The site in question, on a small ubiquitin-related modifier (SUMO) from flowering plants, posed a familiar chemical problem. Its strands and neighbouring helix mix oily side chains with charged ones, and a binder must cover the former without stripping water from the latter and leaving them unpaired. The binder here was a nanobody, edited by a script that always worked from the best design so far, the current lead. All structures and binding effects below were predicted, and none were measured.

Target sequence: MSGIPNSEQEETKPSTDQLVHINLKVKDQNQNEVFFRIKRNTQLKKLMTAYCDRQSVDPNTIVFLFDGRRLKETQTPEELDMEDGDEIDAMLHQTGGSTI

Starting nanobody: QVQLQESGGGLVQAGGSLRLSCAASGNIRSNSVMGWYRQAPGKEREFVAGITSGGSTDYADSVKGRFTISRDNAKNTVYLQMNSLKPEDTAVYYCAVDNGRSGWDVVPFAYWGQGTQVTVSS

Predicted complex (target, then binder):
């Protein structure tokens, strides 16, 4: 019973195949928003990198928060139970505690 | 680069219908995603509907069954058919596009139109 070629992404998608992508908003302290559509199983590193590239900011100066908790690059929307329309806060990290 | 121009906004009575259009100019990729967002006075911009180049659609719960998104890939134009309009649908409607440059796992909506006003009177 294997008459269907499986390209892994069309027929063996994760258990949430109707929600392959979800919509997220990334909002900074100046009310600027960047809207993302992201697959639920994608590591948030890709979103963070795309955000910082678009905003022309140093990734080390930005802290991303979801539901008040700091996001890690290896986390996924699926792990965090993010839903369509959820918001991520991009906060400028205060550097007063980092001395070089 | 991509430029977006919305049209079709206006004043309509509750229960009425309106069709929004958004024409995208520039080099639009075959894996692009187009969508509509709206922002009511004093509220944050919220997702309304989105459509992939392959025709897959998604809708906010508040508009399901009343709004229909469609796109014409040959014209790079996305449409929003709005039926059974309610006063709470009053907002500025924005067209948004991800031109597929960040890969298929992450879709950053990079291009936005200027918005078109929709006002639904009771």
């Amino acid at each position: 019973m294997s008459g269907i070629p499986n390209s892994e992404q069309e027929e063996t998608k994760p258990s949430t195949d109707q929600l392959v992508h979800i919509n997220l908003k990334v909002k900074d302290q100046n009310q600027n928003e960047v809207f993302f559509r992201i697959k639920r199983n994608t590591q948030l590193k890709k979103l963070m990198t795309a955000y910082c590239d678009r905003q022309s900011v140093d990734p080390n100066t930005i802290v991303f928060l979801f539901d008040g908790r700091r996001l890690k690059e290896t986390q996924t929307p699926e792990e965090l139970d993010m839903e369509d329309g959820d918001e991520i806060d991009a906060m400028l990290h205060q550097t007063g505690g980092s001395t070089i | 680069q991509v430029q977006l121009q919305e049209s079709g906004g206006g004043l309509v009575q509750a229960g009425g219908s309106l069709r929004l259009s958004c024409a995208a100019s520039g080099n639009i990729r075959s894996n692009s995603v187009m969508g509509w967002y709206r922002q009511a006075p004093g509220k944050e911009r919220e997702f309304v509907a989105g459509i992939t180049s392959g025709g897959s659609t998604d809708y906010a719960d508040s508009v399901k069954g009343r709004f229909t998104i469609s796109r014409d890939n040959a014209k790079n134009t996305v449409y929003l058919q709005m039926n059974s309009l309610k006063p709470e649908d009053t907002a500025v409607y924005y067209c948004a596009v991800d031109n597929g440059r960040s890969g298929w796992d992450v879709v950053p909506f990079a291009y936005w139109g200027q918005g078109t006003q929709v006002t639904v009177s009771s």

Residues are numbered sequentially along each chain, not by an antibody scheme.

## Candidate 1: V107→A

V107, in the binder's CDR3 loop, had no assignable contacts because the starting design lacked a reliable pose. The V107→A variant's predicted affinity for the target decreased. Its pose was also unresolved, so no contact explained the loss, and valine stayed.

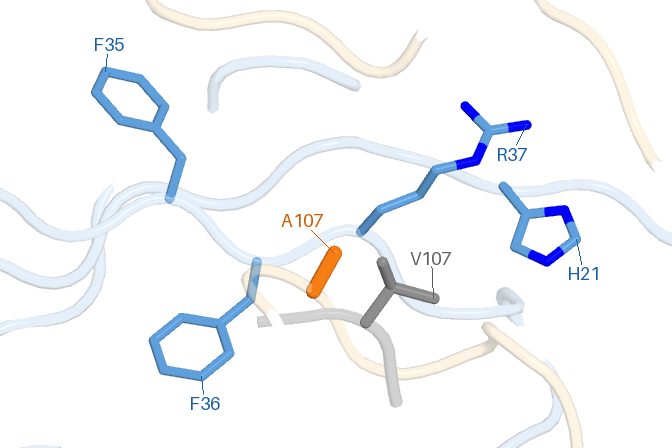
V107→A near target H21, F35, F36 and R37, with the old side chain gray, the new one orange and target residues blue. Here and below, any dashes link polar atoms that lie close in one sampled model; the text counts only contacts that most of the models share.

## Candidate 2: P108→G

The next CDR3 residue, P108, likewise had no known partners. The prediction for P108→G was improved binding, and this candidate became the current lead. A pose now emerged, with the G108 backbone hydrogen-bonded to target R54. Proline restricts the backbone and lacks an amide hydrogen, so removing it probably let the loop settle against the target.

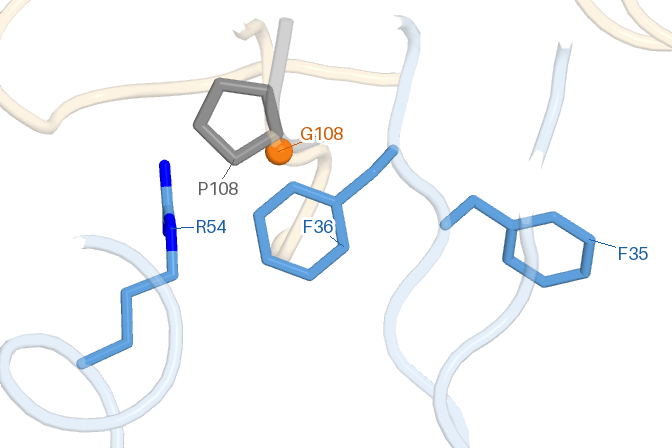
P108→G near target F35, F36 and R54.

## Candidate 3: D105→E

D105 in CDR3 paired its backbone with that of target K39 and formed salt bridges with target K39 and K46. Following D105→E, the binder was predicted to bind more weakly, and the edit was dropped. E105 only grazed target R37 and I38, and binder V106 lost contact with target L47. The charge was unchanged, which suggests that the extra methylene put it in the wrong place.

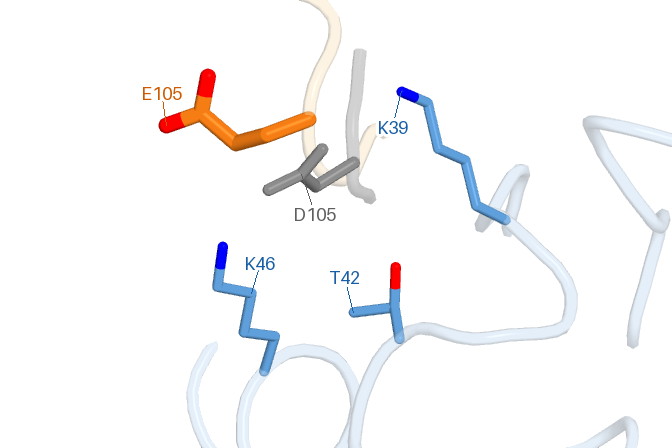
D105→E near target K39, T42 and K46.

## Candidate 4: D105→S

Serine next replaced the same lysine-bound aspartate. The D105→S variant's predicted affinity decreased, so aspartate stayed. S105 kept the backbone bond to target K39 and hydrogen-bonded to target K46, but the salt bridges were gone. Together with the glutamate result, this implied that the position needed both short reach and negative charge.

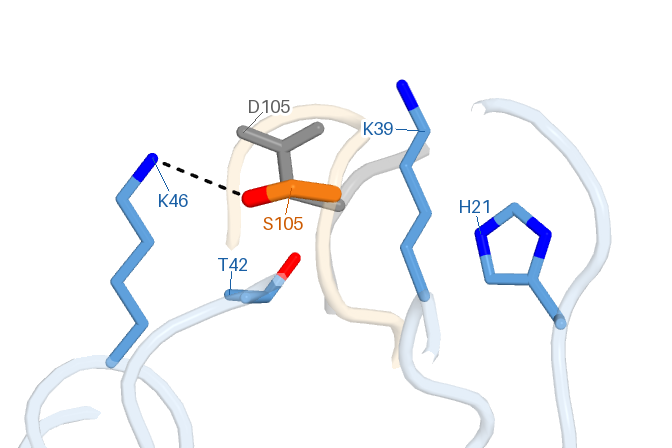
D105→S near target H21, K39, T42 and K46.

## Candidate 5: D98→Y

D98 in CDR3 formed a salt bridge with target R54. For D98→Y, computed binding was far weaker than the current lead's, and the edit was discarded. No reliable pose remained. A bulky neutral ring cannot balance arginine's charge, so the lost ion pair was a likely cause, perhaps compounded by crowding.

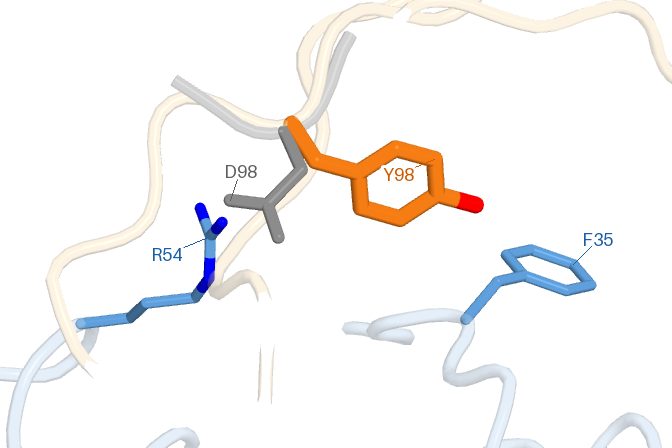
D98→Y near target F35 and R54, with the variant laid onto the earlier pose.

## Candidate 6: V106→F

V106 in CDR3 nestled against target F36, I38, K46 and L47, where strand meets helix. With V106→F, the binder was expected to bind more weakly, and valine was kept. The variant could not be placed with confidence. Phenylalanine is hydrophobic too, so its size or shape probably disturbed how the loop sat.

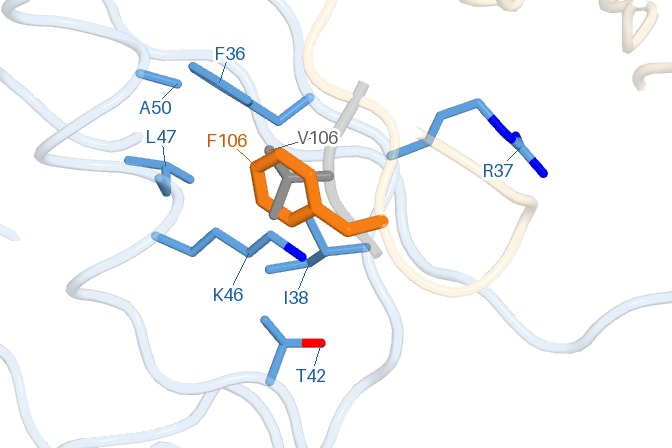
V106→F near target F36, I38, K46, L47 and A50.

## Candidate 7: V107→P

In the current lead, binder V107 made a backbone-to-backbone hydrogen bond with target R37. The V107→P variant's predicted affinity fell sharply, and it was set aside. It had no dependable pose. Proline cannot donate a backbone hydrogen bond and fits poorly within paired strands, which plausibly broke this pairing.

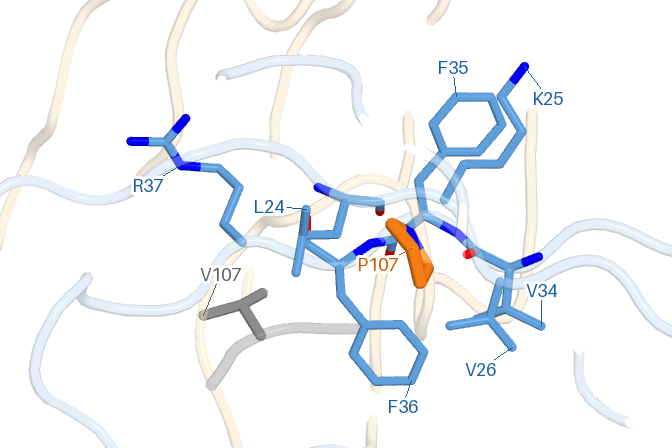
V107→P near target V34, F35, F36 and R37, with the variant laid onto the earlier pose.

## Candidate 8: D105→S and V106→P

These edits replaced both the aspartate that held target K39 and K46 and the valine lying against target F36, I38, K46 and L47. The pair was predicted to weaken binding greatly and was not kept. The pose became uncertain. Serine alone had cost less, so proline probably added damage by constraining the backbone.

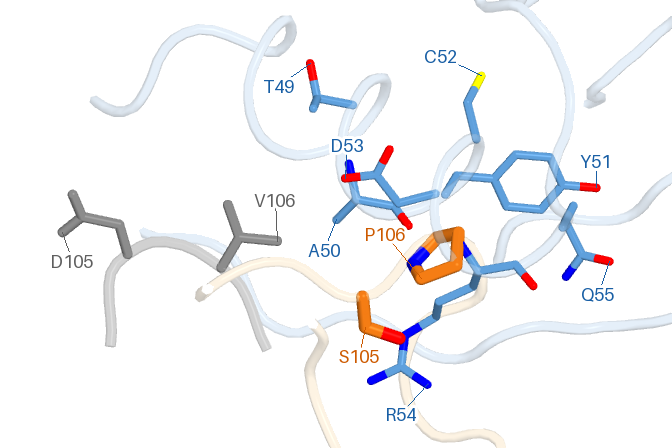
D105→S and V106→P with target A50, D53 and R54, the variant laid onto the earlier pose.

## Candidate 9: D58→E and G108→A

D58 in CDR2 formed a salt bridge with target R37, while the G108 backbone bonded to target R54. Following D58→E and G108→A, the binder was predicted to bind more strongly, and it became the current lead.

E58 kept the salt bridge and also reached target H21, resting against it and hydrogen-bonding to both its side chain and backbone. A108 lay against target F36 and R54. Longer reach at one position and an added methyl at the other could each have helped, but neither was tested alone.

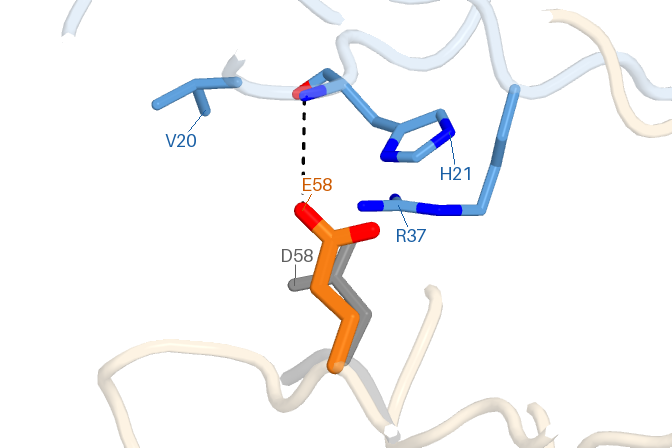
D58→E near target V20, H21 and R37.

## Candidate 10: A110→T

A110 in CDR3 rested against target R54. The A110→T variant's predicted affinity increased, making it the current lead. T110 kept that contact, and binder S102 gained a hydrogen bond to the same arginine. The benefit may have been indirect, with the branched threonine steadying the loop around R54.

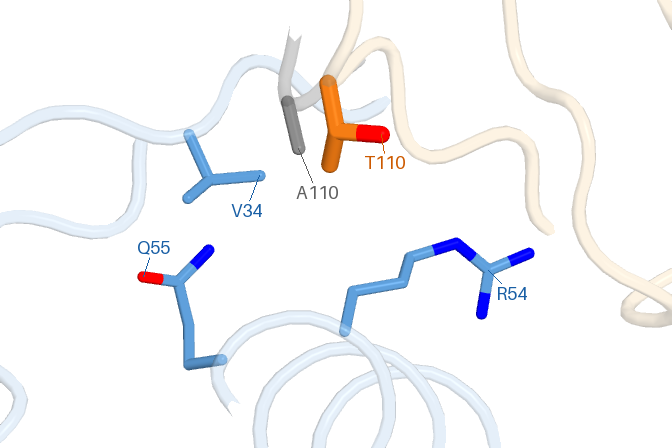
A110→T near target V34, R54 and Q55.

## Candidate 11: D105→F and V106→F

Binder D105 still engaged target K39 and K46, and V106 touched target F36, I38 and K46. With phenylalanine at both positions, modelled binding was much weaker, and the edits were rejected.

F106 extended its contacts to target L47 and A50, whereas F105 merely leaned on target K39, without the backbone bond or salt bridges. Wider hydrophobic contact apparently could not repay those losses. V106→F had also fared worse alone, so the blame could not be placed solely on position 105.

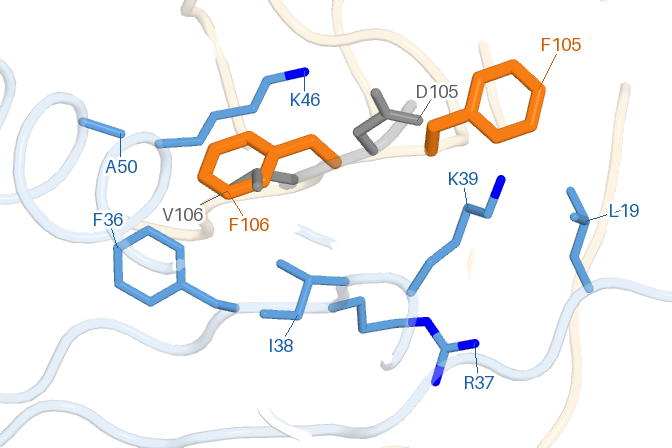
D105→F and V106→F near target F36, I38, K39, K46 and A50.

## Candidate 12: E58→N and F109→V

Binder E58 contacted target H21 and formed a salt bridge with target R37. F109 in CDR3 paired its backbone with target F35 and lay against R37. After E58→N and F109→V, binding was predicted to be stronger, and both edits entered the current lead.

N58 hydrogen-bonded to target R37, while V109 kept the backbone pairing and now leaned on target F35. Elsewhere, binder R29 gained a salt bridge to target D53, and the backbones of binder R45 and G100 bonded to target N23 and R54, respectively. Binder N58 and W104 no longer engaged target H21, and D105 lost its salt bridge to target K39. This looked like a resettling of the whole interface, which could not be credited to either edit alone.

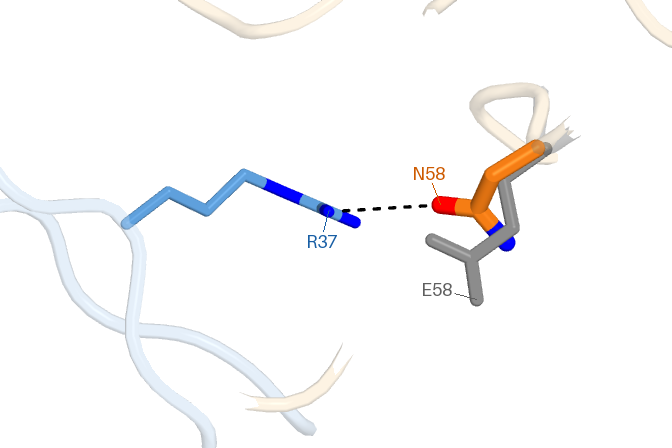
E58→N near target R37, with the old binder laid onto the new pose.

## Candidate 13: V107→I

Binder V107 was still paired through its backbone with target R37. The V107→I variant's predicted affinity was roughly maintained, and the current lead stood. I107 kept the pairing and added side-chain contact with R37, while binder V109 lost its packing against target F35. Valine and isoleucine are both β-branched and favor strands, which may explain why they outperformed alanine and proline here.

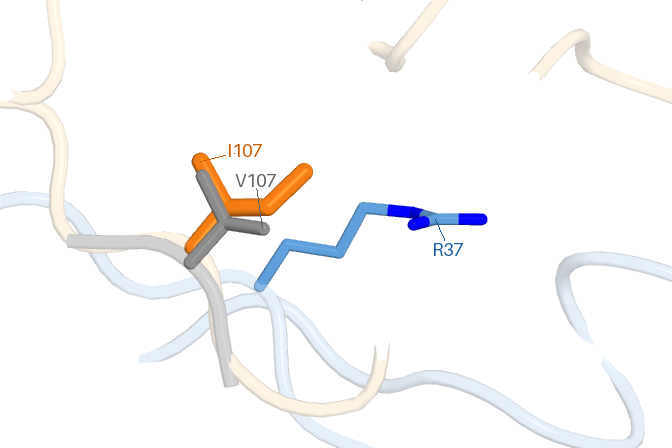
V107→I near target R37.

## Candidate 14: S102→L

S102 in CDR3 hydrogen-bonded to target R54. The prediction for S102→L was far weaker binding, so serine stayed. L102 found no lasting partner. Binder A108 gained contact with target R54, but binder R45 lost its bond to target N23, and D105 no longer packed against target K46. Exchanging a hydroxyl for a bulky hydrocarbon probably cost a useful bond and shifted the loop.

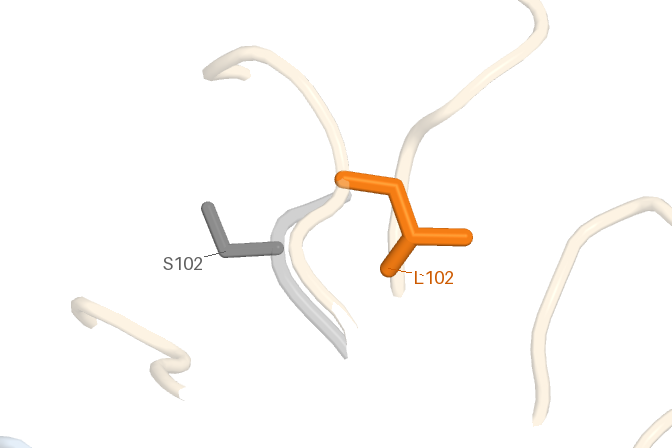
S102→L, with the old binder laid onto the new pose and no target residue close enough to draw.

## Candidate 15: N99→M

N99 in CDR3 only brushed target R54. Following N99→M, the binder was expected to bind far more weakly, and the edit was dropped. M99 made no persistent target contact, while binder D105 regained its salt bridge to target K39 and lost its packing against K46. These contacts did not explain so large a loss. Asparagine may have been supporting the loop's own shape.

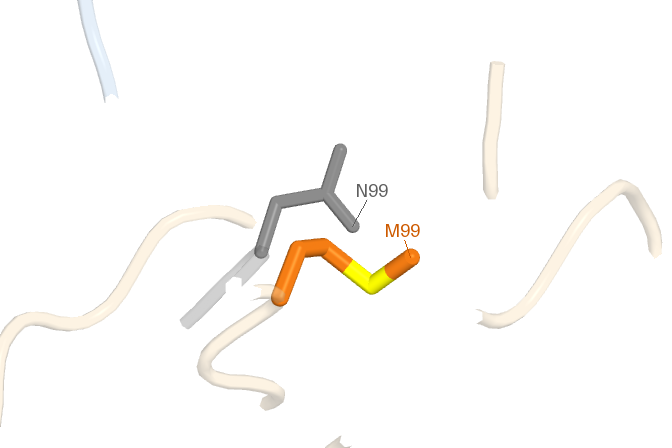
N99→M, with no target residue close enough to draw.

## Candidate 16: D105→R and T110→R

Binder D105 lay against target K39 and K46, with a backbone bond to the former and a salt bridge to the latter. T110 touched target V34 and R54. The double-arginine variant's predicted affinity decreased steeply, and it was discarded. No convincing pose survived. Both edits put positive charge beside positive target residues, so repulsion was likely, though their shares were unknown.

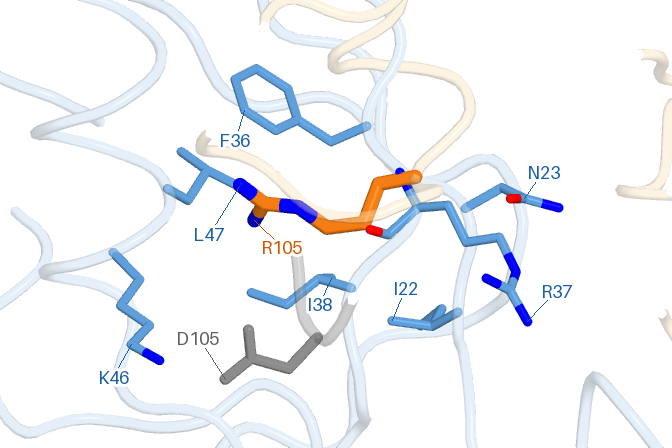
D105→R near target R37, I38 and K46, with the variant laid onto the earlier pose.

## Candidate 17: G100→K and V106→Q

The backbone of G100 in CDR3 bonded to target R54, and binder V106 sat against target F36, I38 and K46. For G100→K with V106→Q, computed binding was much weaker, and neither edit was kept. The pose was again unresolved. Lysine may have repelled R54 or restricted a flexible part of the loop, while glutamine put a polar group into an oily patch. Either could have been responsible.

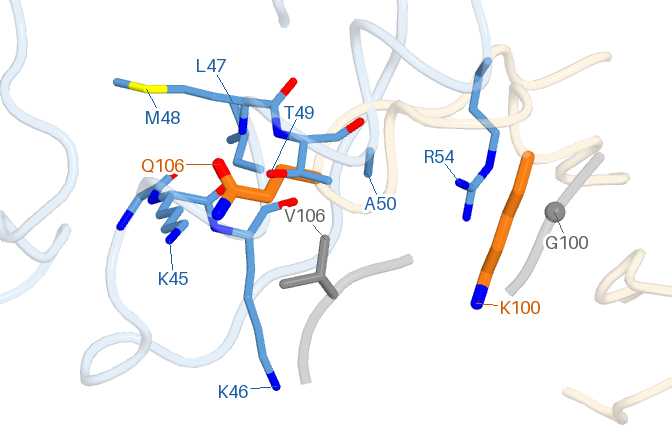
G100→K and V106→Q with target K46, L47, A50 and R54, the variant laid onto the earlier pose.

## What this target wants

The best design overall was candidate 12, which differed from the start by D58→N, P108→A, F109→V and A110→T. It had a confidently modelled interface and was predicted to bind far better than the starting nanobody.

Final nanobody: QVQLQESGGGLVQAGGSLRLSCAASGNIRSNSVMGWYRQAPGKEREFVAGITSGGSTNYADSVKGRFTISRDNAKNTVYLQMNSLKPEDTAVYYCAVDNGRSGWDVVAVTYWGQGTQVTVSS

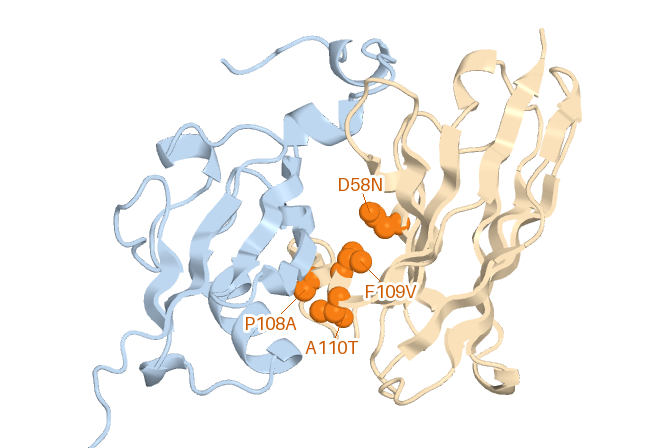
The final complex, with the target pale blue, the binder pale orange and side chains that differ from the start as orange spheres.

The predictions favored a CDR3 that ran along the target's strand, with binder positions 105, 107 and 109 pairing their backbones with target K39, R37 and F35. Compact side chains suited this stretch: valine at 106 against target F36 and I38, valine or isoleucine at 107, alanine at 108, valine at 109 and threonine at 110, although those at 108 and 109 arrived alongside other edits.

Around that stretch, the models favored short acidic or polar partners for the target's positive charges. Binder D105 served target K46, while binder D98, S102 and the G100 backbone surrounded target R54. Binder N99 was worth keeping despite its scant contact. At binder position 58, a neutral hydrogen bond to target R37 was compatible with the best result. Binder R29 paired with target D53, and framework Y37, W112 and F47 covered target F35 and R37, but none of these was edited. Nor was binder E44, which remained close to the like-charged target D84.

The predictions argued against proline at binder positions 106 to 108, bulky or polar replacements for V106, lengthening or neutralizing D105, large hydrophobic residues at 98, 99 or 102, and positive charge facing target K39, K46 or R54.